Mutating a nanobody against a DUF3592 domain-containing protein

The target, from Cytophagales and possibly one domain of the full protein: MKNVHRYLPWILVFIAFFWLGWRYYKKEANKKMVEENYFFAVGKISNYGYRGTYRNYYLTYSFKVGDELYSKLTSIPYKLFPDCEYDFSICSDKEFWIAYEIGNPSNSLINLDIEIQGIEDPVPPKNLDGFR

The starting nanobody, or binder: QVQLVESGGSLVQPGGSLRLSCAASGRSISSFAVGWFRQAPGKEREFVAAIAGGDDKTNYADSAKGRFTLSRDNTKNTVYLQMNSLKPDDTAVYYCAAVYGSQVASKPEYYNYWGQGTQVTVSS

A model of the two together, with the target as the first chain:
Amino acid sequence: MKNVHRYLPWILVFIAFFWLGWRYYKKEANKKMVEENYFFAVGKISNYGYRGTYRNYYLTYSFKVGDELYSKLTSIPYKLFPDCEYDFSICSDKEFWIAYEIGNPSNSLINLDIEIQGIEDPVPPKNLDGFR
Amino acid sequence: QVQLVESGGSLVQPGGSLRLSCAASGRSISSFAVGWFRQAPGKEREFVAAIAGGDDKTNYADSAKGRFTLSRDNTKNTVYLQMNSLKPDDTAVYYCAAVYGSQVASKPEYYNYWGQGTQVTVSS
């Protein structure tokens, strides 16, 4: 009975590793599902920010499929769009290619490396390289 | 911001032929999967045929197989539906629809851009 408290920190560490491993597996499985069957849409940033003392950056993007609007929050590299931190209106006009799973658009990926706003006839990529 | 305009719908006799056109503006049609749907009065919109972006892979509804042919002309920015051996049951408003992609889909909710439709009437 007294030794249970000595093992509790190790139990919590194991739970954390299992949770991280499960999140990684689920993310990779969802990405693979998109890669097998996808359509493209043009998406916009609806929210941009960071959280925590380490400034873990996030954005929310949105896109339409038919009449339905879909949104997804995703993590991004540190200060990927630094002007957006000062003035979100700079971000709200940015457009990107979204690849989404056919029949399940909640499962989607974005290519943040290619901005397409203002392009008259944007052509989608031939594959999902660079989509995250 | 692709705009689709259907044309070529008319009155024809049974056994006749028509070619429908889906002309795109604002964007090149080559990157789109394009689907044809039809809706008769009092019925739900039904899939007719689709052609994929890029490689022009096609899929036809059972009612269209052997009678209808899809093609794409990128120089005219247009997709054609050649309809042969027309039957009274083919009477409907025909719509074209588009989505960016290299696969085909048979459900209307998978398509993001729609034309206004063209009337096809097959009557003796």

The site centred on the target's strand residues Tyr38, Phe39 and Phe40, flanked by loops carrying Gly66, Ile102, Gly103 and the stretch from Glu120 to Pro124. The binder's CDR3 lay against the strand and neighbouring loops, while its CDR1 reached the area around Asp121. Numbering runs sequentially along each chain, not by an antibody scheme. Every structure and effect on binding here was computed by a structure prediction model, not measured. Each design was compared with the incumbent, the best one up to that point.

The first design changed binder Ser28 to Asp, Tyr100 to Met and Glu109 to Leu, and was far less likely to bind, by the model. Ser28 had hydrogen-bonded to target Asp121, where another carboxylate might be repelled. Binder Tyr100 had paired its backbone with target Phe40 and rested against Phe40, Trp97 and Pro124, a surface suited to a flat ring. Glu109 had only grazed the target. No reliable pose emerged, and the starting sequence remained the incumbent.

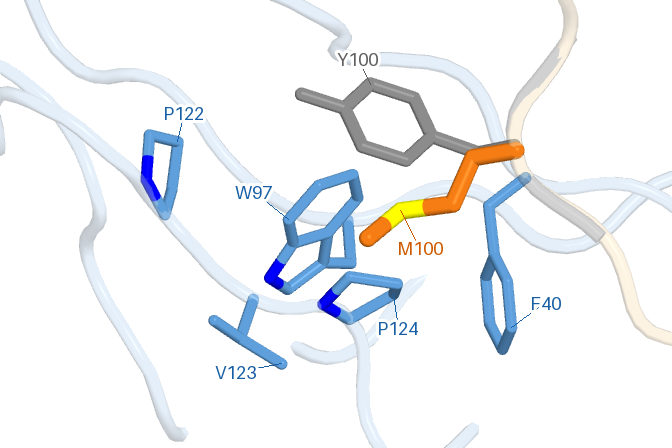
Binder Tyr100 to Met, overlaid on the earlier pose near target Phe40, Trp97 and Pro124, with the old side chain gray, the new one orange and target residues blue. Only one of the repeated predictions is pictured each time, with dashes for its possible hydrogen bonds; the text goes by what most predictions agree on, which may be fewer bonds.

Next came Gln103 to Gly and Tyr110 to Glu in CDR3, giving what was expected to be a stronger binder. Gln103 had leaned on target Asn37 and Ile102, whereas glycine hardly made contact. Binder Tyr110 had lain against target Ile102 and Gly103; the glutamate instead touched target Phe39 and hydrogen-bonded to target Tyr100 and the Gly103 backbone. The pose shifted, bringing binder Gln1 and Arg27 into hydrogen bonds with target Asp121. Less bulk and new polar contacts may have let the loop settle better. Both mutations were carried forward.

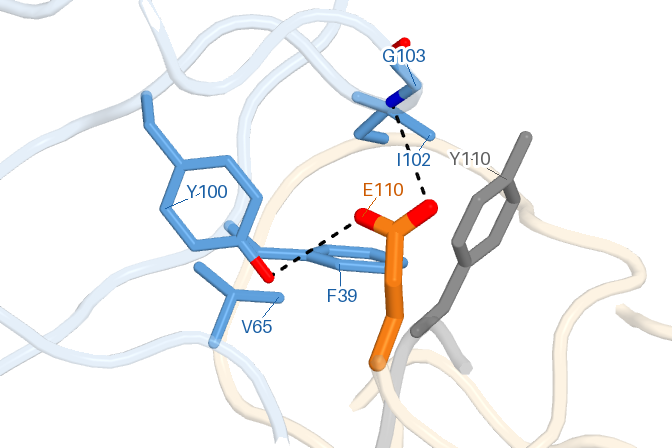
Binder Tyr110 to Glu, with target Phe39, Tyr100, Ile102 and Gly103.

Changing binder Tyr100 to Phe and Tyr113 to Asp produced a much weaker expected binder. Phenylalanine preserved the ring that had sat on target Phe40 and Pro124, removing only a hydroxyl. Tyr113 had hydrogen-bonded to target Asp121, so aspartate there risked putting like charges together. That seemed a plausible cause, but without a dependable pose neither mutation could be singled out.

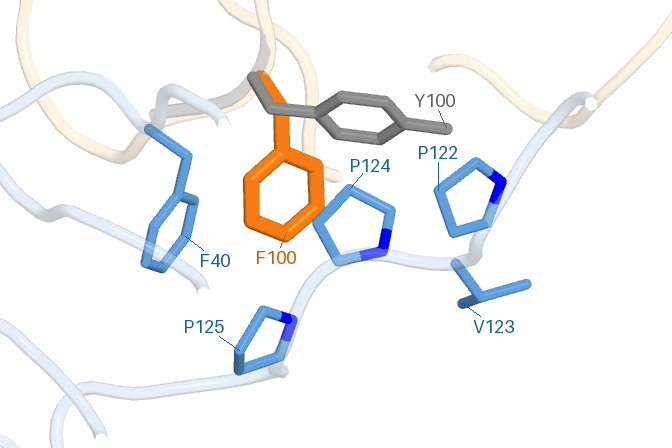
Binder Tyr100 to Phe, with target Phe40 and Pro124.

With Ala33 to Thr in CDR1 and Ala105 to Ser in CDR3, the model judged binding more likely. Both alanines had touched target Phe39, and both replacements still did. Slightly larger side chains may have fitted more snugly around its ring, but the contacts did not explain the gain, and binder Glu110 even lost its hydrogen bond to target Tyr100. This design became the incumbent.

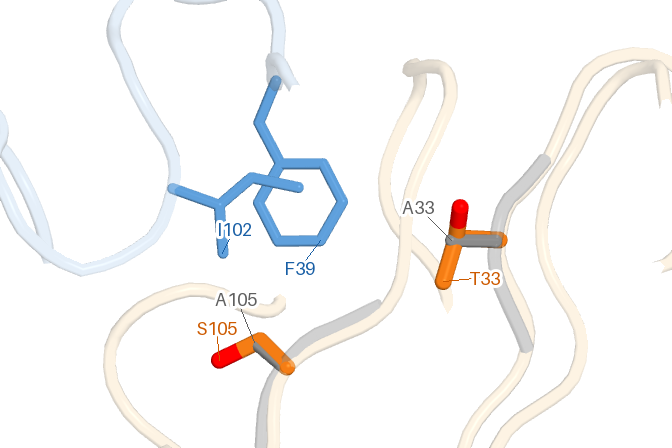
Binder Ala33 to Thr and Ala105 to Ser, with target Phe39 and Ile102.

The combination of binder Arg27 to Tyr, Val99 to Ala and Gly103 to Asn was far less likely to bind, by the model. Arg27 had hydrogen-bonded to the backbone of target Asp121 and lain against Val123, and Val99 had pressed on target Phe39. The mutations removed a positive charge near an acid, trimmed a hydrophobic contact and added a side chain where glycine had skimmed the target. Any could have mattered, and no convincing complex was predicted.

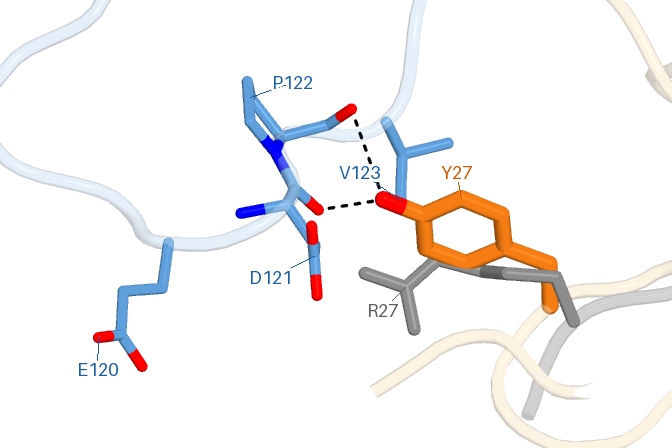
Binder Arg27 to Tyr, with target Glu120, Asp121, Pro122 and Val123.

Three CDR3 mutations, Ser102 to Arg, Asn112 to Thr and Tyr113 to Asn, together made a stronger expected binder. Arginine kept serine's backbone pairing and packing with target Tyr38, and added a hydrogen bond to the backbone of target Lys126. Neither Thr112 nor Asn113 held a lasting contact, so binder Tyr113's bond to target Asp121 was evidently dispensable. The arginine's longer reach was one possible explanation, but it had not been tested alone. All three entered the incumbent.

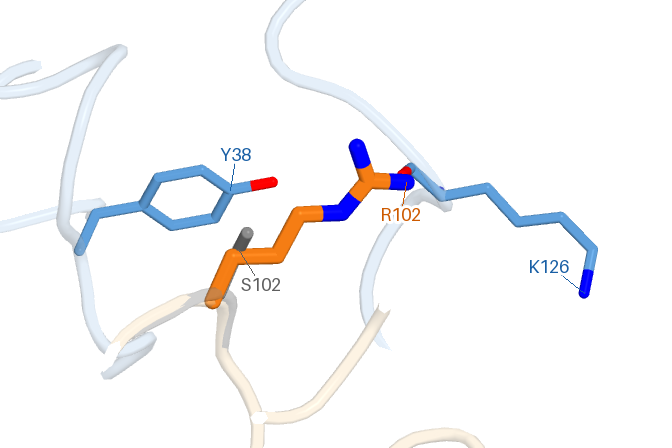
Binder Ser102 to Arg, with target Tyr38 and Lys126.

A design carrying binder Arg27 to Ser and Tyr100 to Asn was expected to bind more weakly. In the incumbent, Arg27 formed a salt bridge and a hydrogen bond with target Asp121 and touched Val123; the short, neutral serine kept none of this. Asn100 retained the backbone pairing with target Phe40 and the contacts with Phe40 and Pro124. The lost arginine interactions were the more visible cause, though asparagine also offered less surface than tyrosine.

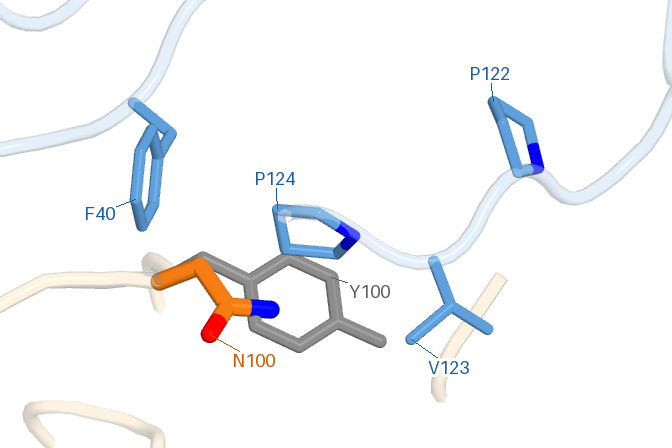
Binder Tyr100 to Asn, with target Phe40, Val123 and Pro124.

Binding became much less likely, by the model, with binder Tyr100 to Arg and Gly103 to His. Arg100 kept tyrosine's contacts while also reaching target Trp97 and the Pro122 backbone, and His103 settled against target Tyr38. However, the pose moved, and binder Gln1 and Arg27 lost their bonds to target Asp121. New local contacts apparently did not make up for that displacement.

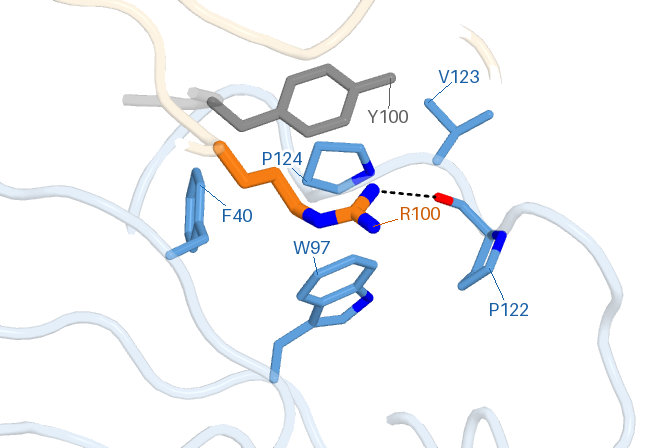
Binder Tyr100 to Arg, with target Phe40, Trp97, Pro122 and Pro124.

Binder Thr33 to Ser with Gly103 to Glu gave a far weaker expected binder. Serine, lacking threonine's methyl group, lost steady contact with target Phe39, while Glu103 pressed against target Ile102. The pose shifted again, breaking the salt bridge from binder Arg27 to target Asp121 and restoring some of the starting CDR1 contacts. This suggested that a side chain at binder position 103 pushed the nanobody back toward its original placement, though Ser33 may have contributed.

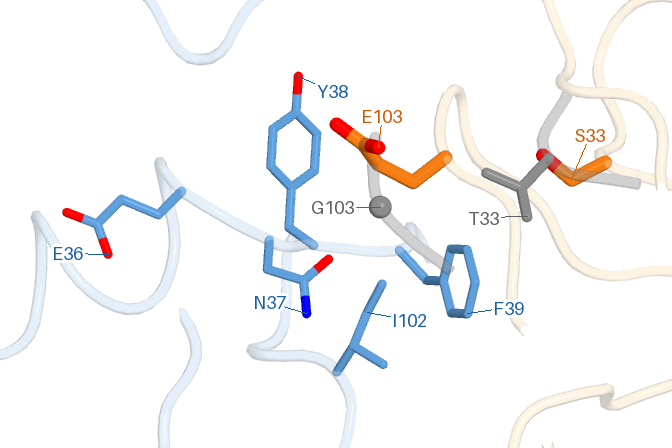
Binder Gly103 to Glu and Thr33 to Ser, with target Asn37, Phe39 and Ile102.

When binder Val99 to Met was paired with Gly103 to His, the model rated binding far less likely. Valine had rested on target Phe39, and glycine had lain close to target Asn37, Phe39 and Ile102. Both replacements needed more room, so crowding was a reasonable guess, but there was no trustworthy pose to check it against.

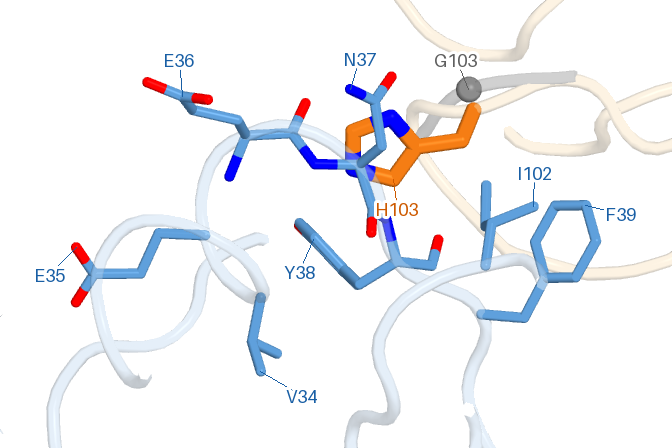
Binder Gly103 to His, overlaid on the earlier pose near target Asn37, Tyr38, Phe39 and Ile102.

Another design combined binder Val99 to Ile with Ser105 to Arg, and was expected to be a much weaker binder. Both original residues had touched target Phe39. Isoleucine added only one carbon, whereas arginine brought a long, charged side chain to a spot that had held alanine or serine. The arginine looked harder to accommodate, although the model found no clear placement and the two effects could not be separated.

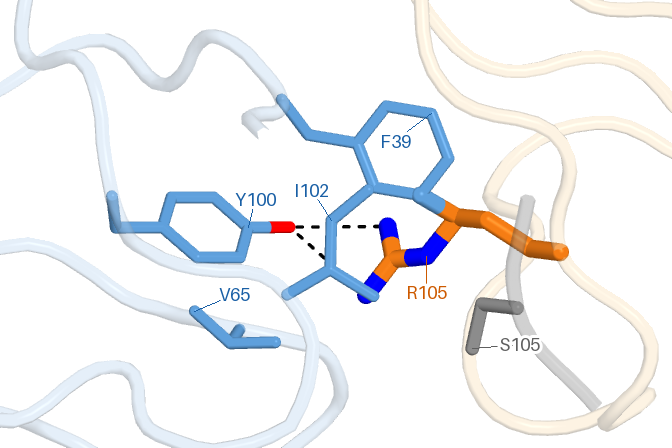
Binder Ser105 to Arg, with target Phe39, Val65, Tyr100 and Ile102.

Binder Val99 to Tyr plus Glu109 to Trp left the nanobody far less likely to bind, by the model. Glu109 had bonded to target Gly66 through its backbone, something tryptophan could do in principle. Tyrosine, by contrast, had to fit a whole ring where valine met target Phe39. That made position 99 the likelier problem, though no reliable complex showed it.

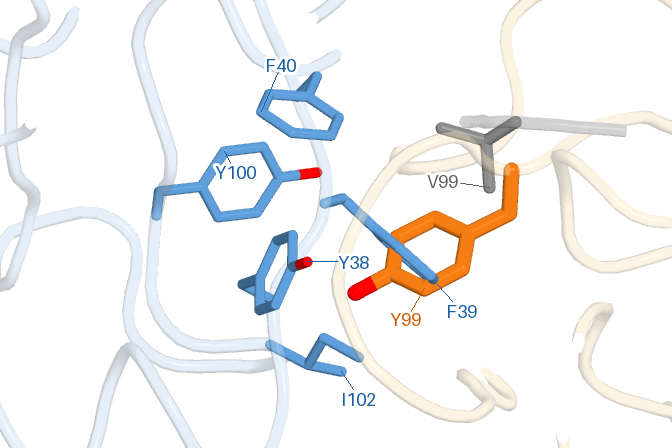
Binder Val99 to Tyr, overlaid on the earlier pose near target Tyr38, Phe39 and Phe40.

Reverting binder Arg102 to Ser, along with Val104 to Thr, left the expected binding strength about the same. Serine lost the bond to target Lys126 but kept the backbone pairing and packing with Tyr38. Threonine, like valine, only brushed target Phe39 and Ile102. Unless it happened to compensate, the Lys126 bond was worth little, which cast doubt on arginine as the source of the earlier gain. The incumbent stayed.

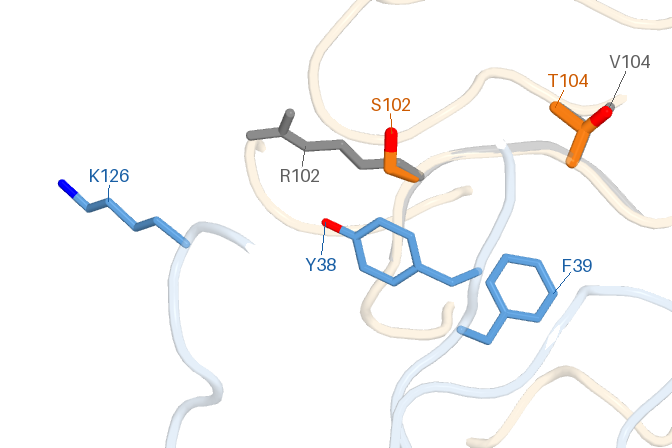
Binder Arg102 to Ser and Val104 to Thr, with target Tyr38, Phe39 and Lys126.

Mutating binder Gly101 to Phe and Gly103 to Tyr gave a design expected to bind far more weakly. These glycines had made only glancing contact along target Asn37 to Phe40, on either side of the binder's backbone pairing with Tyr38. No credible pose remained. Their light contact probably reflected a lack of side chains more than spare room, and glycine also permits backbone angles that aromatic residues disfavor.

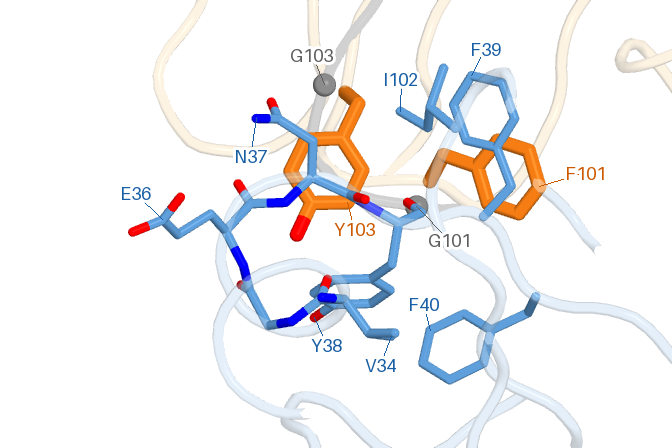
Binder Gly101 to Phe and Gly103 to Tyr, overlaid on the earlier pose near target Asn37, Tyr38, Phe39 and Phe40.

The model found binding much less likely with binder Val99 to Met, Ser105 to Ile and Glu110 to Phe. All three positions had touched target Phe39, and Glu110 had also contacted target Val65 and Tyr100 and hydrogen-bonded to the Gly103 backbone. Phenylalanine had no side-chain group to make that bond, and the added bulk may have overfilled the space. The binder's placement was too uncertain to say more.

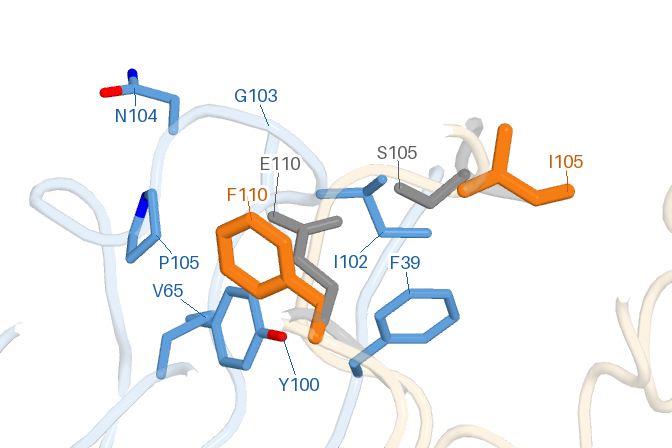
Binder Glu110 to Phe and Ser105 to Ile, overlaid on the earlier pose near target Phe39, Val65, Tyr100 and Gly103.

Binder Thr33 to Val, Val99 to Ile and Ser105 to Pro yielded a much weaker expected binder. Each had been in contact with target Phe39. The size changes were modest, but two hydroxyls disappeared and proline would have constrained the CDR3 backbone. With no dependable pose, the contacts could not identify the cause.

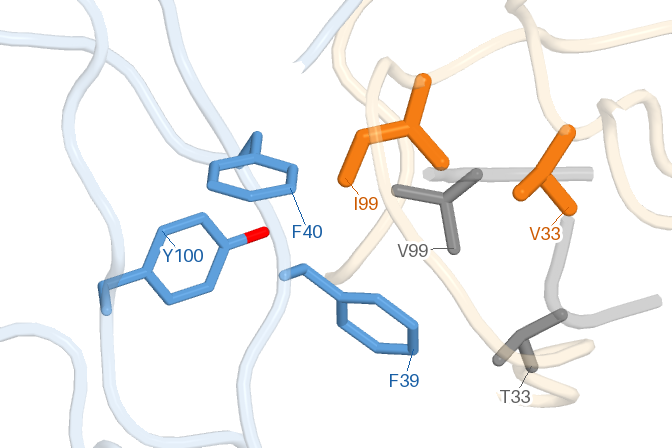
Binder Val99 to Ile and Thr33 to Val, with target Phe39, Phe40 and Tyr100.

A design with binder Ser105 to Thr and Glu109 to Trp was about as likely to bind as the incumbent, by the model. Thr105 still touched target Phe39 and Trp109 kept the backbone bond to target Gly66, although binder Glu110 lost its packing against target Val65 and Tyr100. The tolerance of tryptophan here pointed to Val99 to Tyr as the trouble in their earlier pairing. Neither mutation was kept.

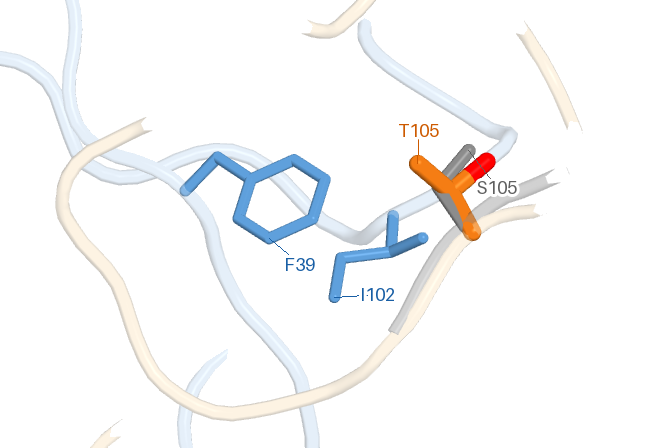
Binder Ser105 to Thr, with target Phe39 and Ile102.

The best design overall carried Ala33 to Thr, Ser102 to Arg, Gln103 to Gly, Ala105 to Ser, Tyr110 to Glu, Asn112 to Thr and Tyr113 to Asn. It was expected to be a far stronger binder than the start, and its interface was predicted with confidence.

Its sequence: QVQLVESGGSLVQPGGSLRLSCAASGRSISSFTVGWFRQAPGKEREFVAAIAGGDDKTNYADSAKGRFTLSRDNTKNTVYLQMNSLKPDDTAVYYCAAVYGRGVSSKPEEYTNWGQGTQVTVSS

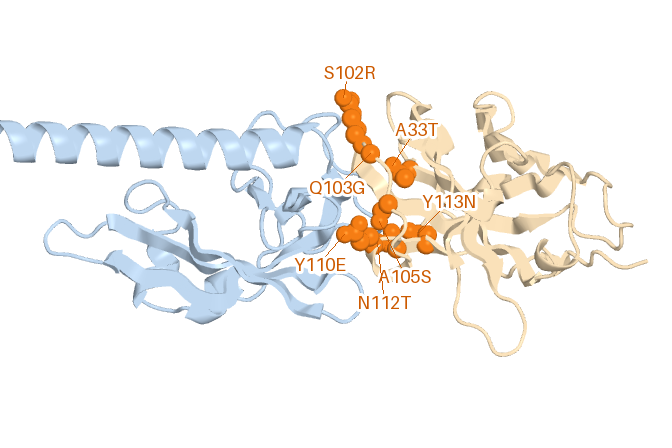
The whole final complex, with the target pale blue, the binder pale orange and the side chains that differ from the start as orange spheres.

The predictions favored compact side chains around target Phe39: threonine at binder position 33, valine at 99, and serine or threonine at 105. They also favored backbone pairing from binder positions 100, 102 and 109 to target Phe40, Tyr38 and Gly66, respectively. Position 102 accepted arginine or serine, and 109 accepted glutamate or tryptophan. Tyrosine was the best-supported choice at binder position 100, against target Phe40 and Pro124, with glycines at 101 and 103. At the edges, the favored arrangement had binder Arg27 salt-bridged to target Asp121 and binder Glu110 hydrogen-bonded to the target Gly103 backbone.

What the predictions disfavored was bulk at the two binder glycines, large side chains crowding target Phe39, acids near target Asp121, and any of the replacements tried for binder Val99 or Tyr100. Since every design combined mutations, these preferences were inferred from patterns, not isolated one by one.